# Ranking nanobody variants against MsmD

The target is the putative methanesulfonate monooxygenase ferredoxin reductase subunit (MsmD).

Target sequence: MTSLARADDLAAAPLARENCAVSVETKSGVFGFDCAPGETLLYAGLRHGLTLPHECATGTCGTCRARVMTGEVDVAWEEAPGAARFKRDKGDVLLCQTRAVGDCVLRVPAEVAAKPARHQIPAYRTGLMENIRRLTGDVISFEVALSAPMDFDAGQFVVVEAPGLEGARAYSMVNFTRSADRIELVVKRKPSGGFGDWLFGATAEGAKVKVFGPLGRATFHADEHKNLLMIAGGSGIAGMMSILASAAEADHFRTRKGYLFFGVRTLADGFYLQEFAQRVVEAQGNLEVTLALSHEDPAGADHPDHPGVKLASGMVHEVAGRAMAGRYDDLIAYVAGPPPMVDGALRTLITQGGLSPSAIRYDKFG

Starting nanobody, numbered sequentially along the chain: QVQLQESGGGLVQAGGSLRLSCTTSGFAFSKHAFSWFRQAPGEEREFVGAISYSGGSTDYRDSVKGRFTISRDNAKNTFYLQMNSLKTEDTAVYYCAASYFDYQWLSQNYEFWGQGTQVTVSS

Co-folded model of the target and the binder:
Amino acid sequence: MTSLARADDLAAAPLARENCAVSVETKSGVFGFDCAPGETLLYAGLRHGLTLPHECATGTCGTCRARVMTGEVDVAWEEAPGAARFKRDKGDVLLCQTRAVGDCVLRVPAEVAAKPARHQIPAYRTGLMENIRRLTGDVISFEVALSAPMDFDAGQFVVVEAPGLEGARAYSMVNFTRSADRIELVVKRKPSGGFGDWLFGATAEGAKVKVFGPLGRATFHADEHKNLLMIAGGSGIAGMMSILASAAEADHFRTRKGYLFFGVRTLADGFYLQEFAQRVVEAQGNLEVTLALSHEDPAGADHPDHPGVKLASGMVHEVAGRAMAGRYDDLIAYVAGPPPMVDGALRTLITQGGLSPSAIRYDKFG
Amino acid sequence: QVQLQESGGGLVQAGGSLRLSCTTSGFAFSKHAFSWFRQAPGEEREFVGAISYSGGSTDYRDSVKGRFTISRDNAKNTFYLQMNSLKTEDTAVYYCAASYFDYQWLSQNYEFWGQGTQVTVSS
Repeated sequence: MTSLARADDLAAAPLARENCAVSVETKSGVFGFDCAPGETLLYAGLRHGLTLPHECATGTCGTCRARVMTGEVDVAWEEAPGAARFKRDKGDVLLCQTRAVGDCVLRVPAEVAAKPARHQIPAYRTGLMENIRRLTGDVISFEVALSAPMDFDAGQFVVVEAPGLEGARAYSMVNFTRSADRIELVVKRKPSGGFGDWLFGATAEGAKVKVFGPLGRATFHADEHKNLLMIAGGSGIAGMMSILASAAEADHFRTRKGYLFFGVRTLADGFYLQEFAQRVVEAQGNLEVTLALSHEDPAGADHPDHPGVKLASGMVHEVAGRAMAGRYDDLIAYVAGPPPMVDGALRTLITQGGLSPSAIRYDKFG
Repeated sequence: QVQLQESGGGLVQAGGSLRLSCTTSGFAFSKHAFSWFRQAPGEEREFVGAISYSGGSTDYRDSVKGRFTISRDNAKNTFYLQMNSLKTEDTAVYYCAASYFDYQWLSQNYEFWGQGTQVTVSS
């Protein structure tokens, strides 16, 4: 489990250790940064402005793979799902699960830039939990009032650590605004999931949380002037809400098409449907939204309570593949959700849709 | 030193066949999945097909499915692309690539690549 750290948390007494110097050998050069005691290598590098590879930032996906070339490190979660296929005897680690013990040199097999233009540099913040609302029987939305404003691009996420709960969890922002004083997040409750259970508890409203972000590279930029394909499962829909908000701000759909596919099990599991219907009306025929039902056959092609929202039976990536035949011109695809859904969507987009790699942006969440 | 070497490319008339080979060294062949990618001039490198590390799973780009077949021979550290019923749009430089354990559909997810072999399909 990845633990968030603040400067005062990192300087715990009676620790005498100061920052460790970290050197990272990448495909685009060698970079250096300081890593505080107890801080993960990933978060230290990211807050210094390096575009280190990551998707989940919490140990599940494996994208933050690096190799320790010299120096000693401490691996906080050796059994992390993202490390299942690593060559551990060769020094492979997940940057998001690894802390420096002393000065070290890492190899990251990726292109990395330092503070590129328009890069949103992550930072540690605290936040206050507010406006906790149930959207469905197992989906809760909430807001976090941030200790300092945050700039983020639509499609980005934060990691959140609640008091008394081990580990940080990644959540995409639902909202979009510049210099945000608060963020809106959504969580699907899992059986025995500590964060979901805590959100249902009486003590979550008004509680202080630790936040690190913004994170993520699957971002929307209206000045790219592309048609949009959005494929989401589970809480991955949150980033699509942010993208739609940013697109609306830019009046993007006046001249460009949008297609959103949201995968849920049944009709009752759908949420944000009123918001989607409003966006469809605002886009005046240039935005299509489909709710894909994996465990239910809908009675008709339109949602009974939200007529701007279409219904289809099937897994979301298969529904999208059928609907998008011949419609991939001048398009960027955004995919977010659990790893199996993302893999299925990537396969469909590439093998059936023929999209180039530069036209696909995605986040895998555990 | 990891090496991947393609062979078997060349000029062929439309409707013809070619067999590409990719011979590998410097890593545990049986632990890797293998993919073929291709790149036409001015285009991005695109997925053609892949075979899992066990040989039990294959996948293909729809435009080549049924015409191309990927196979592997762990004893020879070699995997193959059999290309039948070739079309002019199959003209490209073909690259082999290796990925630890499972294959990927995106070229940026591969560390090890061959030098490429030209396939030209004339009308």

Every structure and binding outcome here is a computational prediction, not a measurement.

## 1. F101K + D102L

In the nanobody's CDR3, F101 rests against target R85, while D102 has no steady partner. What happens with lysine and leucine in their places?

Result: The pair is expected to hurt badly, and the starting design remains the incumbent. No reliable binding pose emerges. Lysine may repel R85, though the two edits cannot be separated.

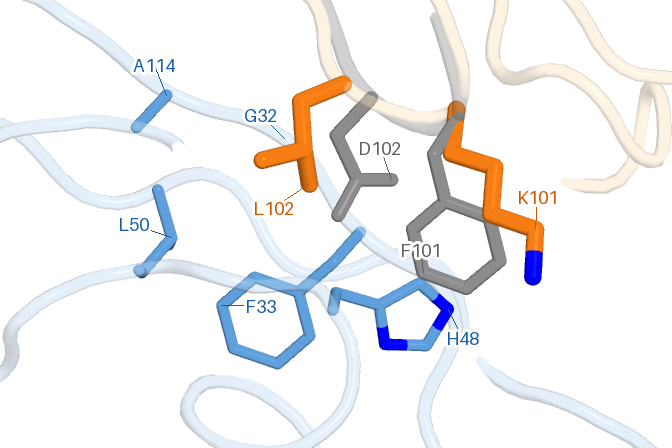
F101K + D102L near target F33, H48 and L50, with the old binder overlaid on the new pose, old side chains gray, new ones orange and target residues blue. The close-ups each come from a single predicted structure, whose polar contacts are dashed; the text counts only contacts that most of the models share.

## 2. D59W + S107A

D59 in CDR2 forms a salt bridge with R347 on a target helix, and S107 in CDR3 grazes target P357. How do tryptophan and alanine compare?

Result: They are expected to hurt severely, leaving the nanobody's placement uncertain. Losing the salt bridge is a plausible cause.

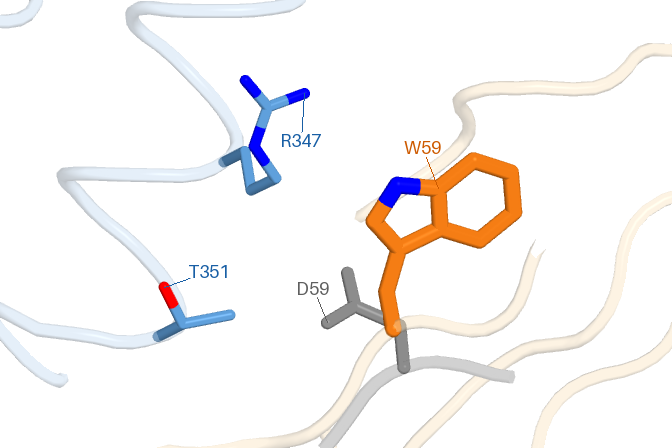
D59W beside target R347 and T351.

## 3. L106Y + S107A

L106 in CDR3 nestles among target I350, P357 and Y362, while neighboring S107 brushes P357. What do tyrosine and alanine do here?

Result: This candidate is expected to hurt greatly and has no dependable pose. Tyrosine may crowd the hydrophobic patch, but S107A could also contribute.

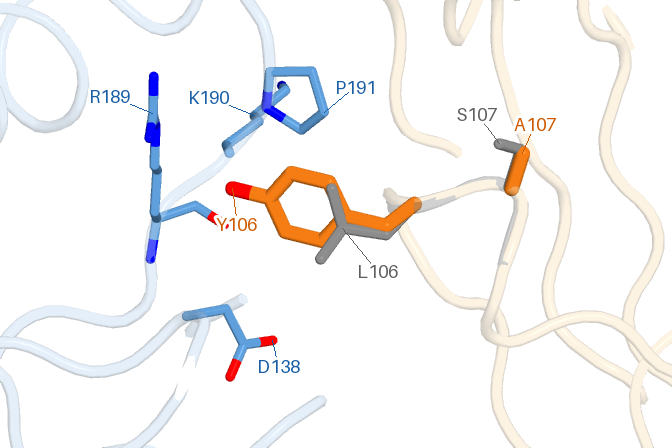
L106Y + S107A near target D138, R189 and K190, with the old binder overlaid on the new pose.

## 4. F101Y + S107P

F101 lies against target R85, and S107 only just reaches target P357. What if one gains a hydroxyl and the other becomes proline?

Result: The edits are expected to help greatly, and both enter the incumbent. Y101 keeps the R85 contact, while P107 settles against P357. Proline may stiffen CDR3 in a useful shape, although neither edit is tested alone.

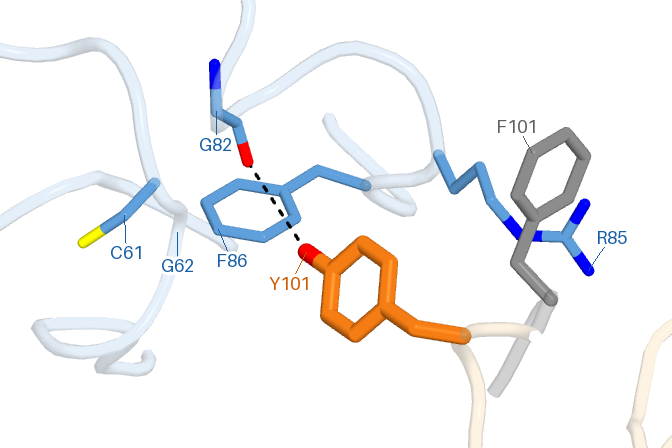
F101Y near target G62, G82 and R85, with the old binder overlaid on the new pose.

## 5. W105K + N109M

In CDR3, W105 covers target helix residues D343, R347 and I350, and N109 skims target E55 and Y362. How do lysine and methionine fare?

Result: Together they are expected to hurt badly, with no convincing complex predicted. Lysine probably cannot replace the broad tryptophan ring.

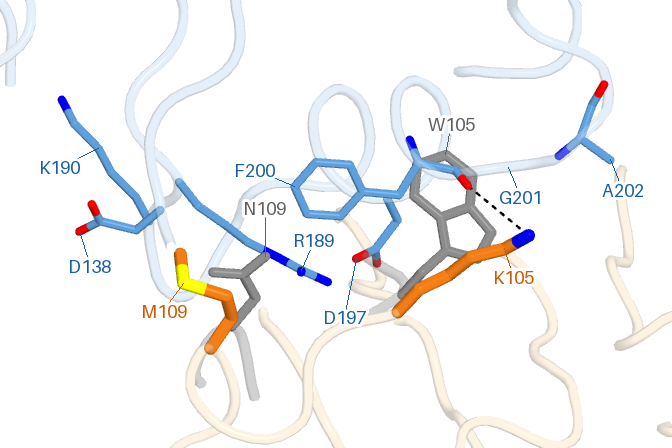
W105K + N109M near target R189, D197 and F200, with the old binder overlaid on the new pose.

## 6. W105E

W105 touches both basic R347 and acidic D343 on the target. What does glutamate alone do there?

Result: It is expected to hurt severely, and the pose is again unreliable. With either charge faring poorly, this position seems to need a large nonpolar surface.

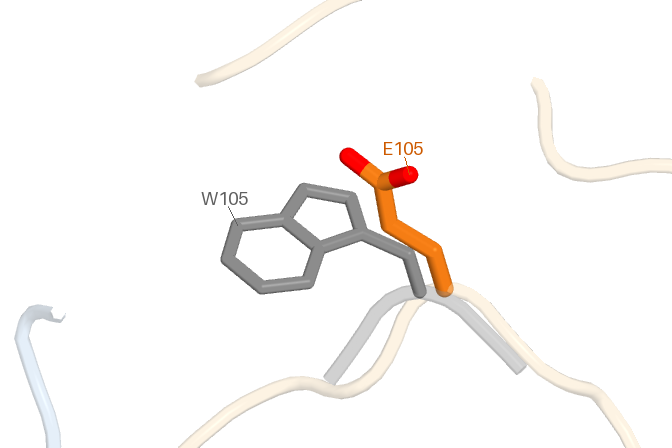
W105E, with the old binder overlaid on the new pose.

## 7. A28E + N109Q

A28 in CDR1 has no steady target contact, and N109 sits at the fringe of target E55 and Y362. What follows from adding an acid and lengthening the amide?

Result: The pair is expected to help and is carried forward. E28 forms a salt bridge with target K87, and Q109 hydrogen-bonds to Y362, though Y101 stops resting on target R85. Charge pairing, longer reach or both may explain the gain.

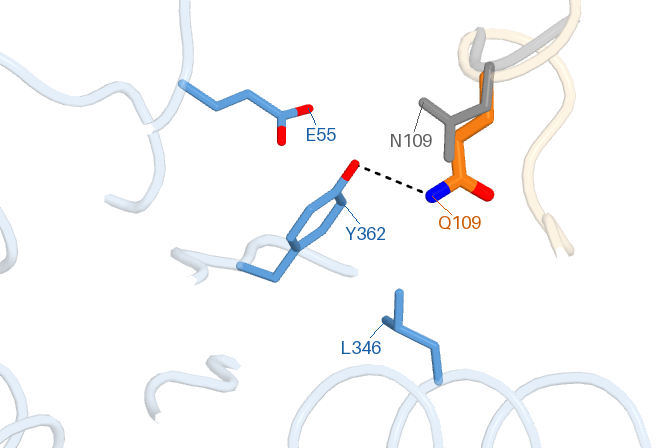
N109Q beside target E55, L346 and Y362.

## 8. K31A + L106I

K31 in CDR1 makes a backbone hydrogen bond to target R85, and L106 sits among target I350, P357 and Y362. What happens with alanine and isoleucine?

Result: These edits are expected to hurt greatly, yielding no trustworthy pose. Isoleucine branches closer to the backbone and may fit poorly, but K31A cannot be excluded.

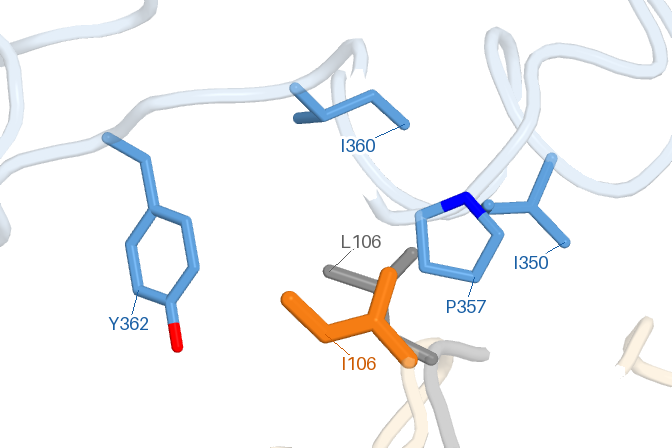
L106I among target I350, P357, I360 and Y362.

## 9. K31Q + P107I

K31 bonds to target R85 through its backbone, and P107 leans on target P357. How do glutamine and isoleucine compare?

Result: The candidate is expected to hurt badly, although both contacts survive. E28 gains a salt bridge with target K90, while framework E44 loses contacts with target P357 and the S358 backbone. These shifts do not readily explain so large a drop.

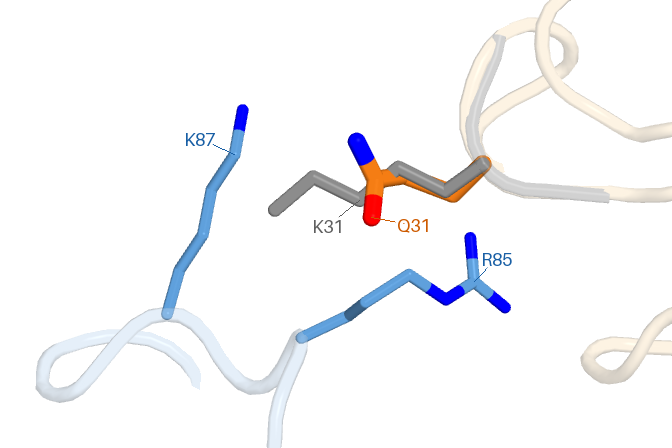
K31Q near target R85 and K87, with the old binder overlaid on the new pose.

## 10. P107D

Suppose only P107 changes, putting aspartate against target P357. What then?

Result: This edit is expected to hurt severely. D107 still touches P357, but binder K31 loses its bond to target R85, and E44 shifts as in the previous candidate. Proline's value may therefore lie in shaping the loop.

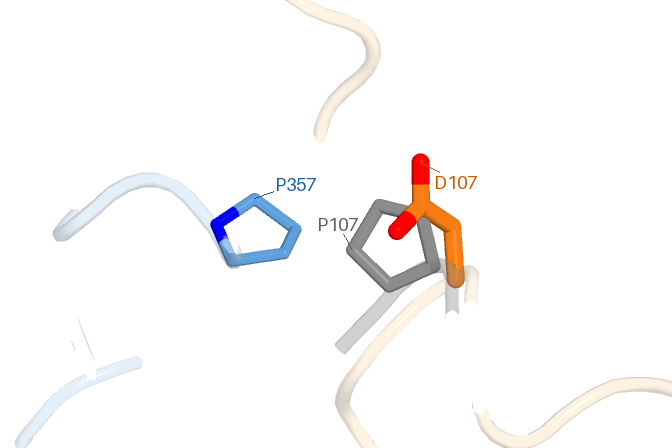
P107D beside target P357.

## 11. K31E + F112Y

K31 contacts target R85 through its backbone, while F112 in CDR3 has no steady partner. What comes of reversing the charge and adding a hydroxyl?

Result: The combination is expected to help and becomes the incumbent. E31 keeps the backbone bond and adds a salt bridge with target K90. Y112 meets target K27 and P109, and L106 reaches target I360. An acid probably suits this basic patch, but either edit could drive the gain.

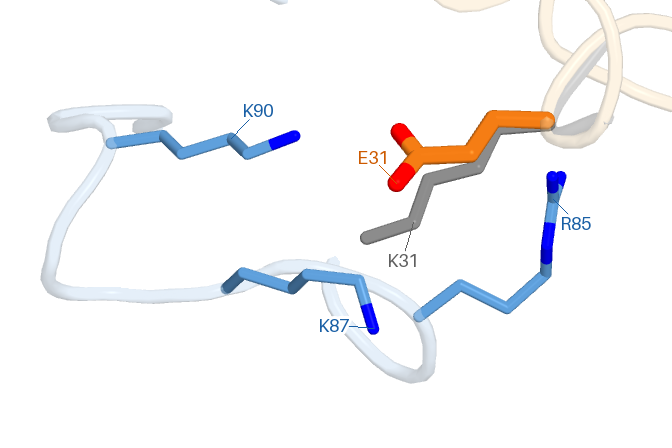
K31E near target R85, K87 and K90, with the old binder overlaid on the new pose.

## 12. Y101S + E111G

Y101 now hydrogen-bonds to the target backbone at G62 and G82 and lies against target R65. E111, also in CDR3, pairs with R65 and makes a backbone bond to target K27. What if both side chains shrink?

Result: Shrinking them is expected to hurt. S101 bonds to target R85 instead, and G111 keeps only the backbone bond. Losing the tyrosine's fit, the salt bridge or both is the likely cost.

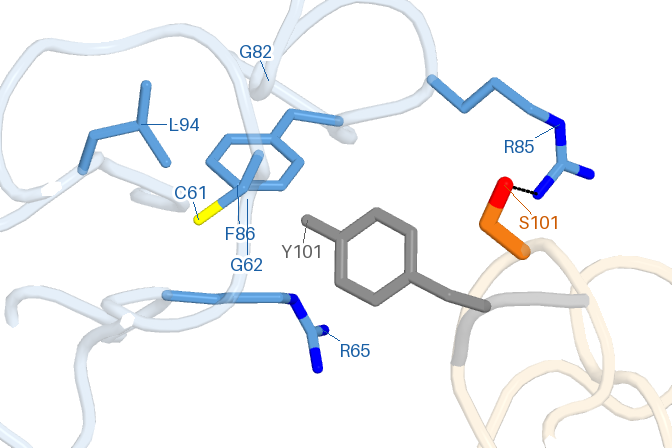
Y101S among target G62, R65, G82 and R85.

## 13. Y53D + Y101E

Y53 in CDR2 rests on target R85, and Y101 sits among target G62, R65 and G82. How do two acids fare near these arginines?

Result: They are expected to hurt. D53 forms a salt bridge with R85, but E101 makes only glancing contacts, and binder E31 and Y100 lose backbone bonds to R85. The new charge pair apparently cannot offset these losses.

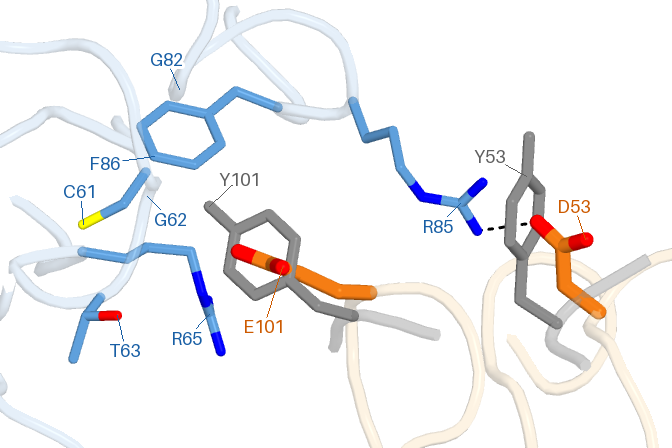
Y53D + Y101E among target G62, R65, G82 and R85.

## 14. Y53R

Y53 lies against target R85. What if it becomes an arginine too?

Result: This is expected to make little difference, so the incumbent stays. R53 still rests on R85 despite their like charges. Binder E31 gains a salt bridge with R85, which may offset the repulsion.

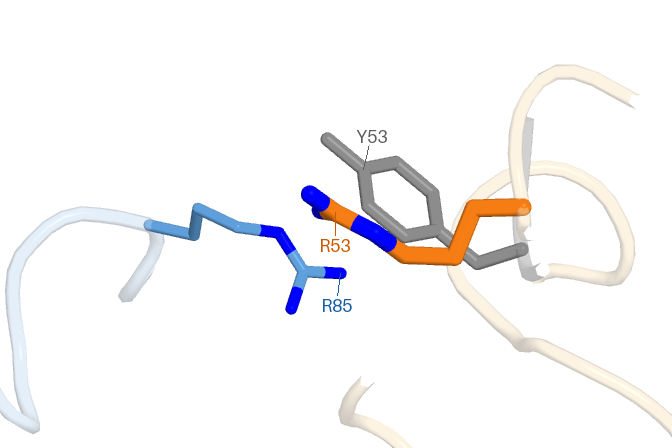
Y53R beside target R85.

## What the target wants

The best design is candidate 11, carrying A28E + K31E + F101Y + S107P + N109Q + F112Y. It is predicted to bind far better than the start, with a confidently modelled interface.

Final sequence: QVQLQESGGGLVQAGGSLRLSCTTSGFEFSEHAFSWFRQAPGEEREFVGAISYSGGSTDYRDSVKGRFTISRDNAKNTFYLQMNSLKTEDTAVYYCAASYYDYQWLPQQYEYWGQGTQVTVSS

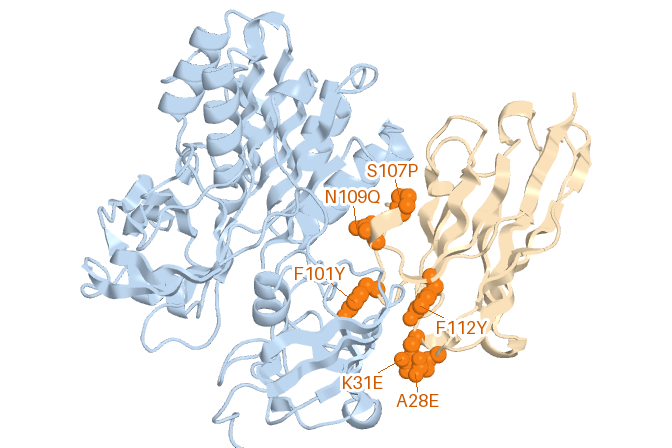
The final complex, with the target pale blue, the binder pale orange and side chains that differ from the start as orange spheres.

The predictions favor a hydrophobic center, with binder W105 on the target helix around I350, L106 between that helix and target Y362, and proline at 107. Nearby, they favor keeping an acid at 59 for target R347, and glutamine at 109 reaches Y362. Framework E44, F47 and D62 add contacts that no edit tests.

Along the target's basic surface, the predictions favor binder acids at 28, 31 and 111, facing target R67, K90 and R65, with tyrosines at 101 and 112. These preferences come from paired edits, so individual credit remains uncertain.

The predictions disfavor a charge at 105, replacing P107, and the tested combinations that alter L106 or put a small or charged residue at 101.